# Tuning a nanobody against a YCII-related domain-containing protein

How do you grip a surface where charged and greasy side chains sit side by side? On this YCII-related domain-containing protein, a helical stretch presents Leu23 and Leu34 among Glu24, Arg26, Arg30 and Glu31. A binder has to cover the leucines without stranding those charges away from water.

The target: MTTQASAAPSFHVLQYKYVPDILEKRTPFREAHLSKAGEKAAQGRIVLGGALAEPVDSALFVWKNSTTEEIEEFVKADPYILNGLVTDWSIRPYMVMIGQ

The starting nanobody: QVQLQESGGGLVQAGGSLRLSCAASGSTSSIFEMGWYRQAPGKEREFVAAITRNGIPLYADSVKGRFTISRDNAKNTVYLQMNSLKPEDTAVYYCAVESFGKGVKIYWGQGTQVTVSS

The two are predicted to dock like this:
């Protein structure tokens, strides 16, 4: 009889800082960007994602059970990144206390 | 699986007002952002305004202070109140809704013409 133990989930926050005119410049890339994020959400990898407002200058994606390497692959393939809409980004482990 | 019905375009004198509406039907429970884009002849389609499900409005700089976006979640309808219209606002206005159903999809309306005469 085999016993399986599940590991506690891990979380990371990916943050983007956007160019000042992001709302105008994102138009040709928005569907592709949202589709890539949506794929990760469907896989349970992105559990919360969106942009900060007032002003719209940054995005925050909470990743679950994903390595830094996986998240970097997403970043490097992001149409927003490839087309210069993101001026800075970071990935940091996230110690979740509430909401999971 | 989302259908959009736009209304409210037309011809108006500079300084005037128009109100656009766009009603979404079909698989609407997955709609998060609703908004408006516009396209003038010979130009690319550009963002005008959008509003999130929880009511956060977003505006292009060119329309801030003149346009107001709102939505009625019970009717799945987005509205664009356009005041102080200028000839450079002349364009075909397209409703756009973003859905996170079985995949991400942006649905586009057929467009409604807005013409602002000087």
């Amino acid at each position: 009889m085999t016993t399986q133990a599940s590991a506690a989930p891990s979380f990371h926050v990916l943050q983007y800082k956007y160019v000042p005119d992001i709302l105008e410049k994102r138009t040709p890339f928005r569907e592709a960007h949202l589709s890539k994020a949506g794929e990760k959400a469907a896989q349970g990898r992105i559990v919360l994602g969106g942009a900060l407002a007032e002003p719209v200058d940054s995005a925050l994606f909470v990743w679950k059970n994903s390595t830094t390497e996986e998240i970097e692959e997403f970043v490097k393939a992001d149409p927003y990144i490839l087309n210069g809409l993101v001026t800075d980004w970071s990935i940091r482990p996230y110690m979740v206390m509430i909401g999971q | 699986q989302v259908q959009l019905q736009e209304s409210g375009g037309g011809l108006v004198q500079a300084g005037g007002s128009l109100r656009l509406s766009c009603a979404a039907s079909g698989s609407t429970s997955s709609i998060f952002e609703m908004g408006w884009y516009r396209q003038a002849p010979g130009k690319e389609r550009e963002f005008v305004a959008a509003i999130t499900r929880n009511g956060i409005p977003l505006y292009a700089d060119s329309v801030k202070g003149r346009f107001t976006i709102s939505r009625d979640n019970a009717k799945n309808t987005v509205y664009l109140q356009m005041n102080s219209l200028k000839p450079e606002d002349t364009a075909v206005y397209y409703c756009a809704v973003e859905s996170f159903g079985k995949g991400v999809k942006i649905y586009w309306g057929q467009g409604t013409q807005v013409t602002v005469s000087s």

Numbering runs sequentially along each chain, with no antibody scheme. All structures and binding effects here are predictions, and nothing has been measured.

At the start, the nanobody's Glu33 forms salt bridges with target Arg26 and Arg30, and its Glu98 also pairs with Arg30. Binder Phe47 and Leu58 cover target Leu23, binder Tyr37 rests on target Thr27, and the CDR3 loop lies along target Glu31, Leu34 and Ser35.

Each mutant is built on and compared with the reference, meaning the best design so far. Swaps always refer to the nanobody.

## 1. I106L

Ile106 in CDR3 packs against target Glu31. Swapping it for its isomer leucine is expected to reduce affinity drastically, and the mutant has no reliable docked arrangement. Isoleucine branches at the beta carbon and leucine one carbon further out, so shape near the backbone may matter here.

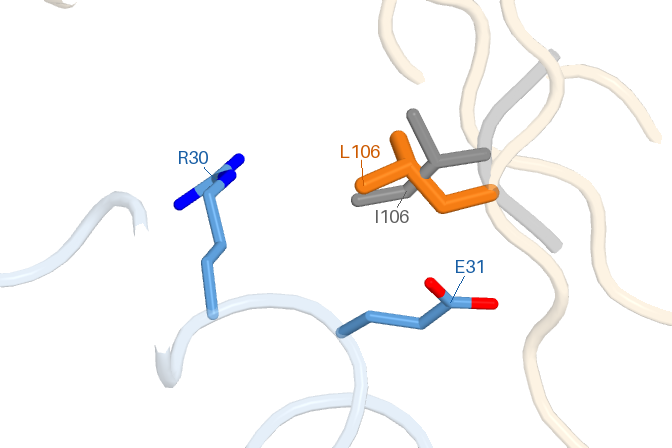
I106L near target Arg30 and Glu31, with the old side chain gray, the new one orange and target residues blue. The close-ups each come from a single predicted structure, whose polar contacts are dashed; the text counts only contacts that most of the models share.

## 2. P57K

Pro57 in CDR2 makes no lasting contact with the target. The lysine mutant is expected to be a stronger binder and becomes the reference. Lys57 finds no steady partner either, so the contacts don't explain the gain. Removing proline's backbone constraint might let the loop settle differently.

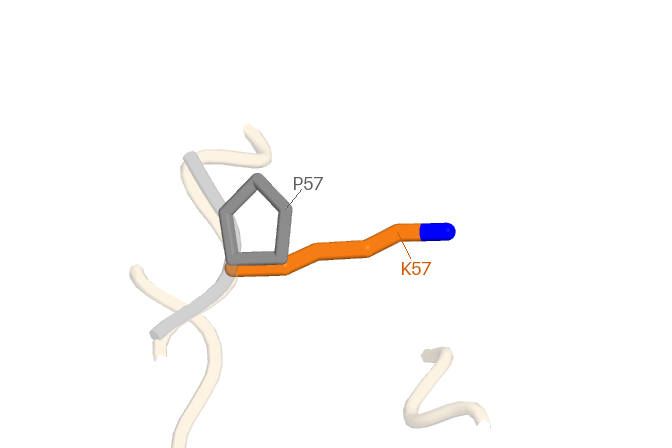
P57K, with no target residue close enough to draw.

## 3. G103A

This swap adds a methyl group at Gly103, a CDR3 residue with no steady target contact. Expected affinity is essentially unchanged, and the reference stays. Ala103 also sits clear of the target, while neighbouring Val104 loses touch with target Ser35. The loop seems to have room for a small side chain.

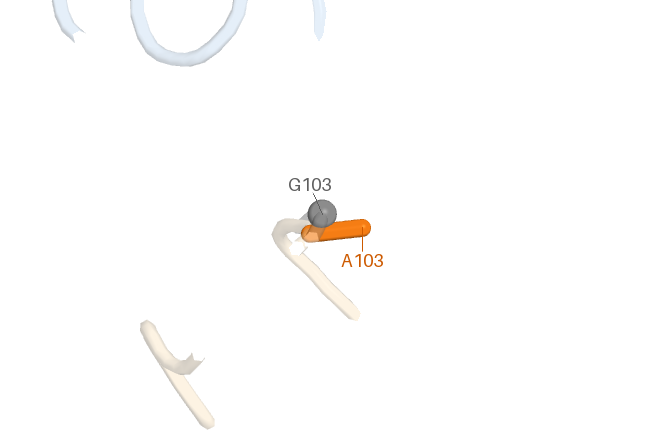
G103A, with no target residue within drawing range.

## 4. F100Y

Phe100 in CDR3 rests on target Leu34, and tyrosine adds a hydroxyl to its ring. The result is expected to be a weaker binder. Tyr100 still meets Leu34, but Val104 lets go of target Ser35. The hydroxyl gains no hydrogen bond to the target, so it may be shielded from water with nothing in return.

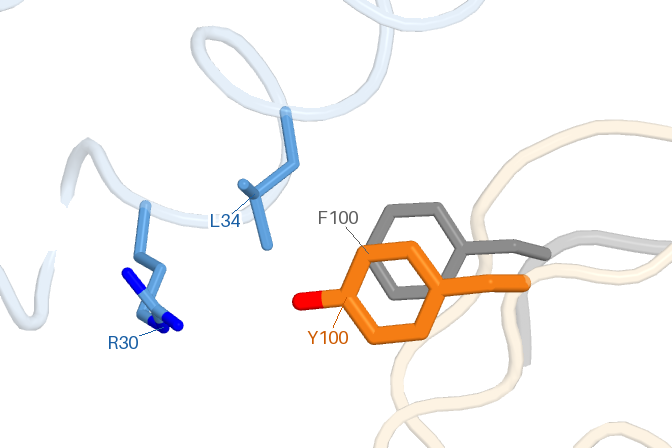
F100Y beside target Arg30 and Leu34.

## 5. E98Y, K102G and I106T

All three swaps fall in CDR3. Glu98 packs against target Arg30 and forms a salt bridge with it, Lys102 has no steady partner, and Ile106 lies on target Glu31. Together the swaps are expected to enhance affinity, and this mutant takes over as the reference.

Tyr98 gives up the salt bridge but lies against both Arg30 and Leu34 of the target. Gly102 grazes target Ala42, and Thr106 keeps the Glu31 contact with a beta-branched shape like isoleucine's. Binder Phe100 moves from Leu34 to target Gly38 and Ala41, binder Ile56 now reaches target Ala53, and Val104 leaves Ser35. Broader nonpolar coverage is a plausible reason for the gain, though this mutant cannot divide the credit among its swaps.

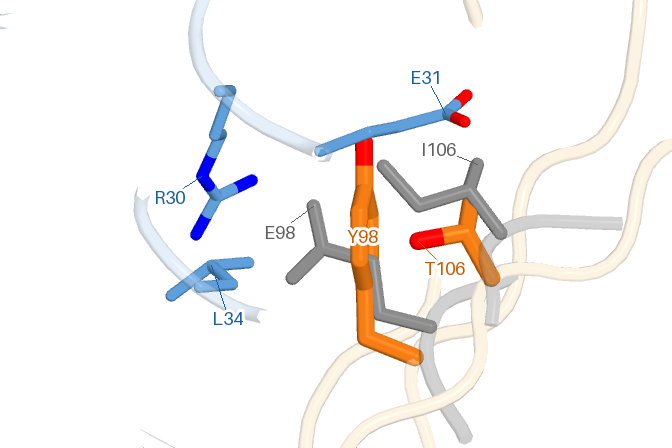
E98Y and I106T with target Arg30, Glu31 and Leu34.

## 6. L58K, F100V and T106K

Binder Leu58 covers target Leu23, Phe100 covers Gly38 and Ala41, and Thr106 touches Glu31. With all three replaced, the mutant is expected to be a far weaker binder, and no convincing complex emerges. Lysine puts a charge against a leucine, valine lacks the ring's reach, and position 106 loses its beta branch. Any of these could be responsible.

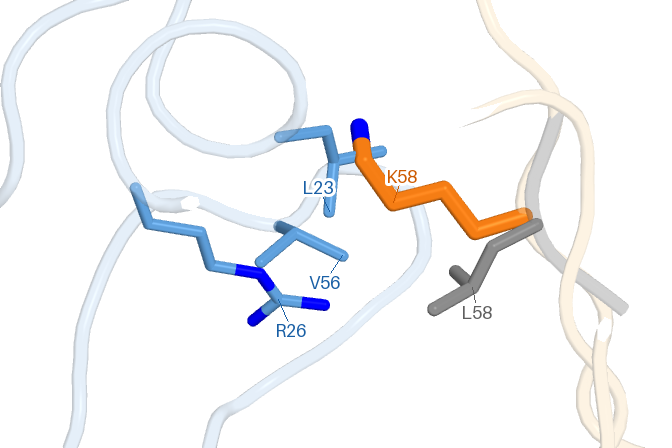
L58K overlaid on the reference pose, near target Leu23, Arg26 and Val56.

## 7. V104W

Val104 sits against target Leu34. Putting the much larger tryptophan there is expected to reduce affinity. Trp104 does pack on Leu34 and Ser35, and it hydrogen-bonds to the Leu34 backbone. However, binder Phe100 loses target Ala41 and Thr106 loses target Glu31. The bulky ring probably wins its own contacts by displacing the rest of the loop.

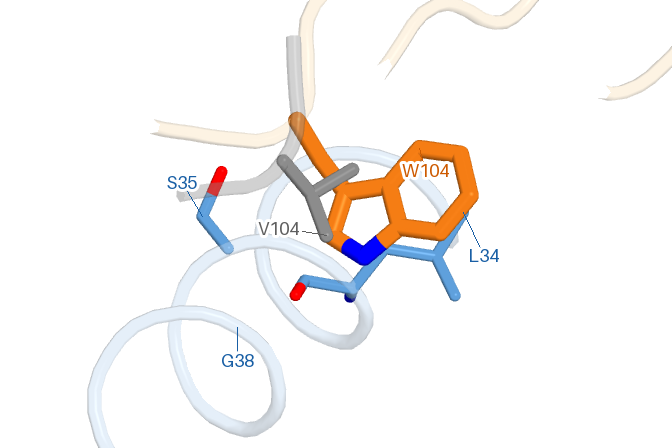
V104W alongside target Leu34, Ser35 and Gly38.

## 8. I56V

Ile56 in CDR2 packs on Ala53 in a target loop, and valine is one carbon shorter. A weaker binder is expected. Val56 only brushes Ala53, although binder Phe32 picks up target Leu34 and Val104 regains Ser35. Isoleucine's extra length seems necessary to meet so small a partner properly.

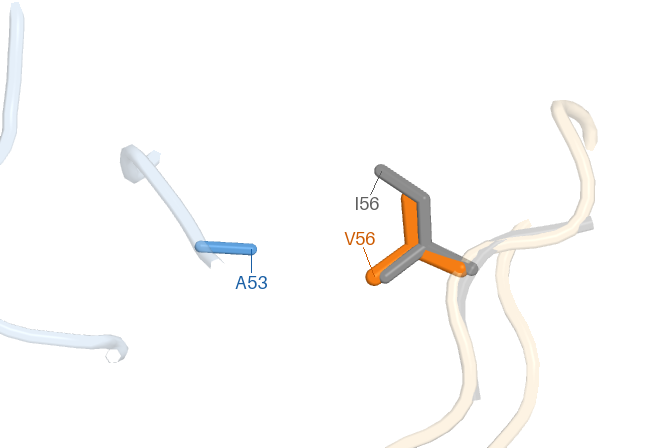
I56V facing target Ala53.

## 9. K105S

Lys105 in CDR3 has no persistent target contact. Serine here is expected to enhance affinity, so the swap joins the reference. Ser105 stays off the target too, leaving no direct explanation. An effect on loop shape is possible. A simple preference for less positive charge fits poorly, since adding Lys57 was also favorable.

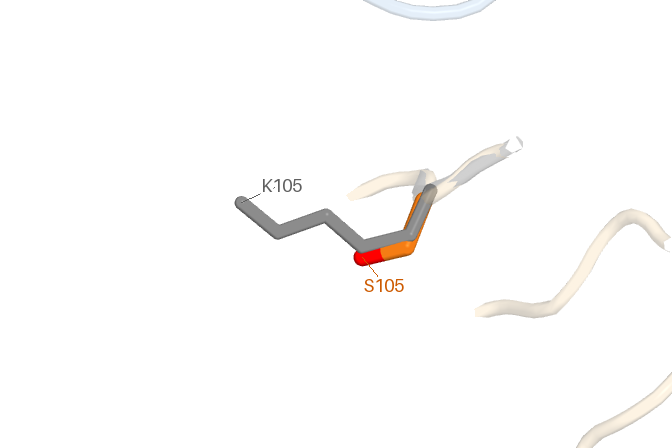
K105S, with no target residue near enough to show.

## 10. Y98E

Tyr98, which in the current reference packs on target Leu34, goes back to the original glutamate. The reversal is expected to give a weaker binder. Glu98 restores the salt bridge with target Arg30 and still touches Leu34. This isolates one swap from mutant 5 and suggests that an aromatic ring beside the leucine is worth more than the ion pair.

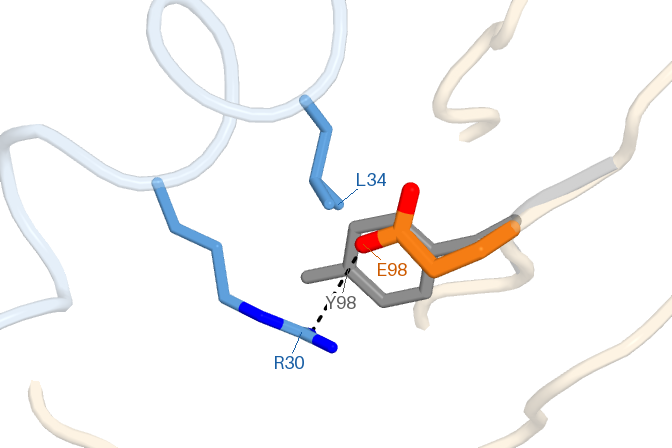
Y98E next to target Arg30 and Leu34.

## 11. F32Y

Phe32 in CDR1 has no steady contact in the reference. Adding a hydroxyl is expected to lower affinity. Tyr32 just skims target Leu34, binder Leu58 gains target Val56, and Phe100 slips off target Ala41. The nanobody may be shifting in a way that unseats CDR3, though these small changes don't settle the cause.

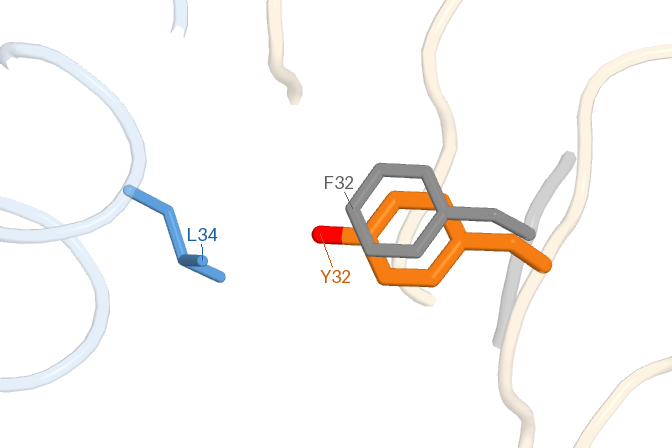
F32Y near target Leu34.

## 12. Y59S

Tyr59 in CDR2 makes only glancing contact with target Leu23. The serine mutant is expected to bind about as well, and the reference is retained. Ser59 brushes Leu23 just as lightly, which suggests that the ring contributes little to the interface.

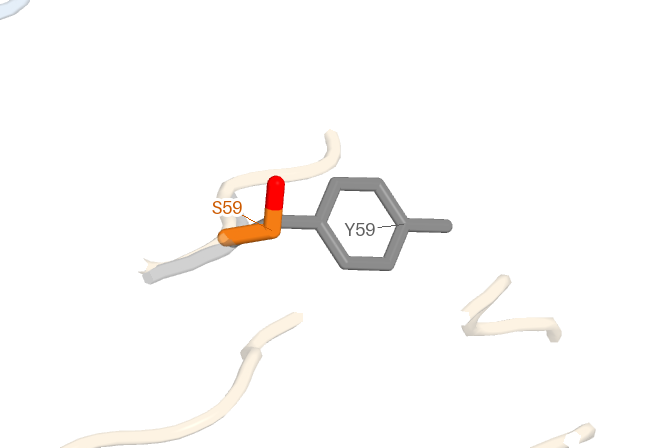
Y59S, with no target residue close enough to appear.

## 13. G103S

Gly103 now lightly touches target Gly38 and Ala42. With serine in its place, no real change in affinity is expected, and the swap is not kept. Ser103 has no steady contact, so those faint touches appear dispensable.

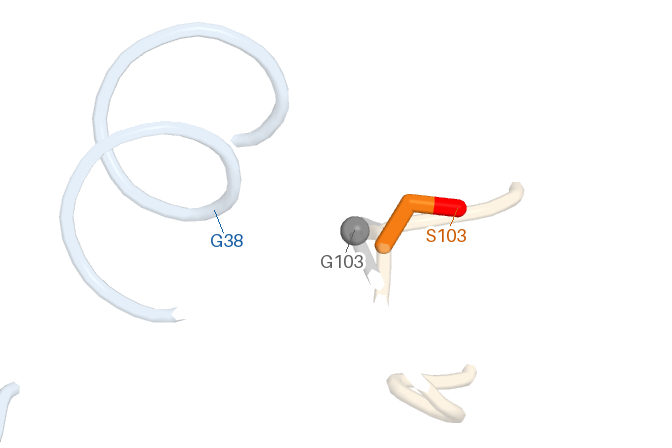
G103S near target Gly38.

## 14. E33M

Glu33 in CDR1 forms a salt bridge with target Arg30, and methionine offers similar length without the charge. This mutant is expected to be a much weaker binder, with no dependable binding mode. Since position 98 is now tyrosine, the swap probably leaves Arg30 at the interface without an acidic partner.

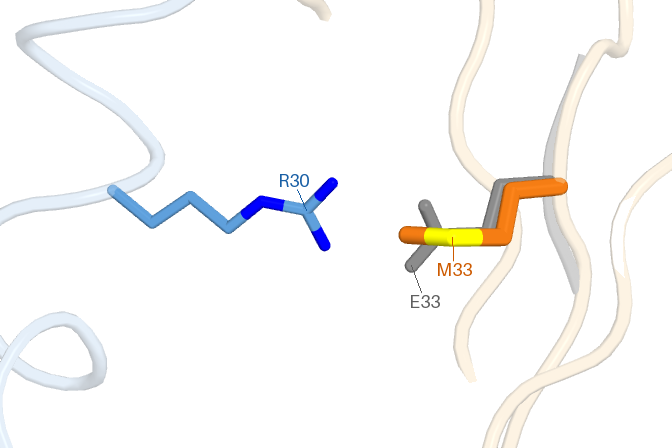
E33M placed on the reference pose beside target Arg30.

## 15. N54G, G103V and V104A

Asn54 in CDR2 has no steady partner, Gly103 grazes target Gly38 and Ala42, and Val104 packs on target Leu34. The combination is expected to leave affinity about where it is, so the reference stands. Gly54 and Val103 make no lasting contacts, Ala104 still reaches Leu34, and binder Phe32 joins it there. A small side chain seems sufficient at 104, although the swaps could be offsetting one another.

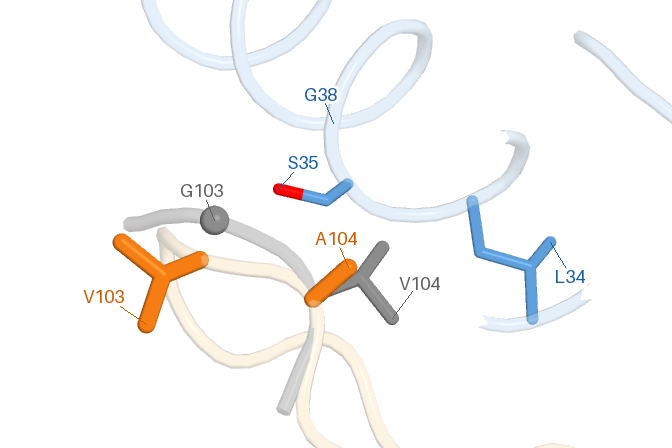
V104A and G103V with target Leu34, Ser35 and Gly38.

## 16. I56S, Y98R and G103V

Binder Ile56 rests on target Ala53, Tyr98 on Leu34, and Gly103 faintly on Gly38 and Ala42. A large drop in affinity is expected from these swaps, and the mutant has no trustworthy pose. Val103 was tolerated in mutant 15, making the others likelier causes. Serine removes nonpolar reach at 56, and Arg98 would bring positive charge close to target Arg30.

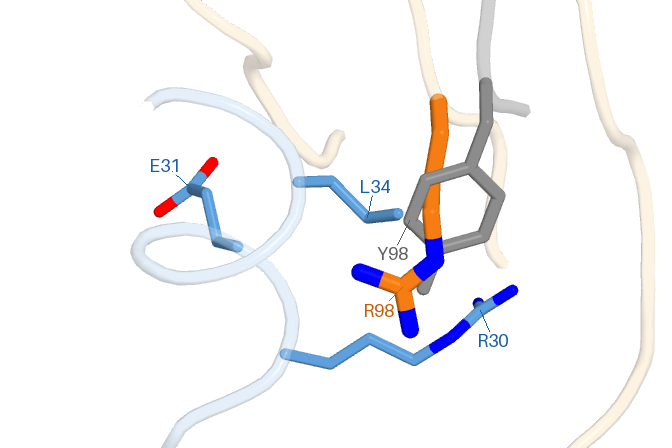
Y98R among target Arg30, Glu31 and Leu34.

## 17. F32Y, E33S and F100M

Phe32 lacks a steady contact, Glu33 pairs with target Arg30, and Phe100 lies over target Gly38 and Ala41. This mutant is expected to be a far weaker binder and cannot be placed with confidence. Losing the Glu33 charge may be enough, as mutant 14 suggests, but F32Y was also unfavorable alone. The effect of Met100 cannot be separated out.

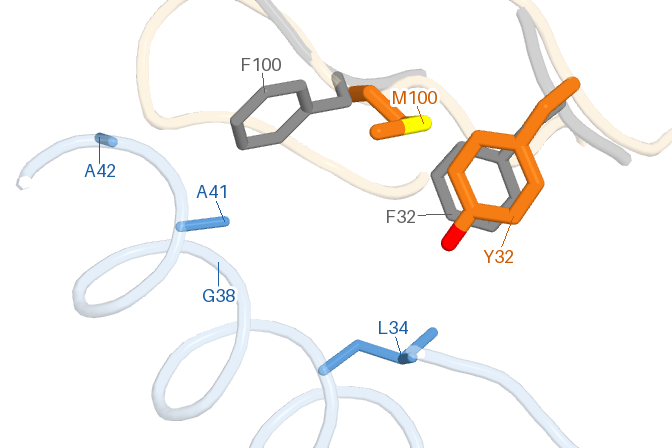
F100M and F32Y superimposed on the reference pose, with target Leu34, Gly38, Ala41 and Ala42.

## What this target wants

The best design overall is mutant 9, carrying P57K, E98Y, K102G, K105S and I106T. It is expected to be a much stronger binder than the starting nanobody, and its interface is predicted with confidence.

Its sequence: QVQLQESGGGLVQAGGSLRLSCAASGSTSSIFEMGWYRQAPGKEREFVAAITRNGIKLYADSVKGRFTISRDNAKNTVYLQMNSLKPEDTAVYYCAVYSFGGGVSTYWGQGTQVTVSS

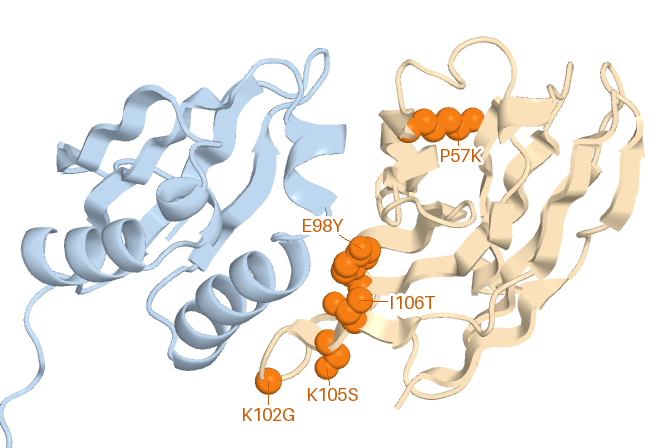
The final complex, with the target pale blue, the binder pale orange and side chains that differ from the start as orange spheres.

The predictions favor an acid at binder position 33 to pair with target Arg30, surrounded by well-fitted nonpolar contacts. That means tyrosine at 98 and a small side chain at 104 against Leu34, phenylalanine at 100 over Gly38 and Ala41, and isoleucine at 56 to reach Ala53. At 106, beside Glu31, the favored designs carry beta-branched threonine or isoleucine.

Binder Phe47 and Leu58 cover target Leu23, Tyr37 rests on Thr27, and Trp108 hydrogen-bonds to Glu31. Binder Asp61 makes a backbone hydrogen bond with target Glu24 despite their like charges. None of these was varied alone, so their individual worth is unknown.

Away from the contacts, the predictions prefer Lys57 and Ser105 for unclear reasons, while positions 59 and 103 are permissive. They argue against neutralizing Glu33, shortening Ile56, adding a hydroxyl to Phe32 or Phe100, and using leucine at 106 or tryptophan at 104. Here, an extra salt bridge or hydrogen bond can come with lower predicted affinity, so check what packing it replaces.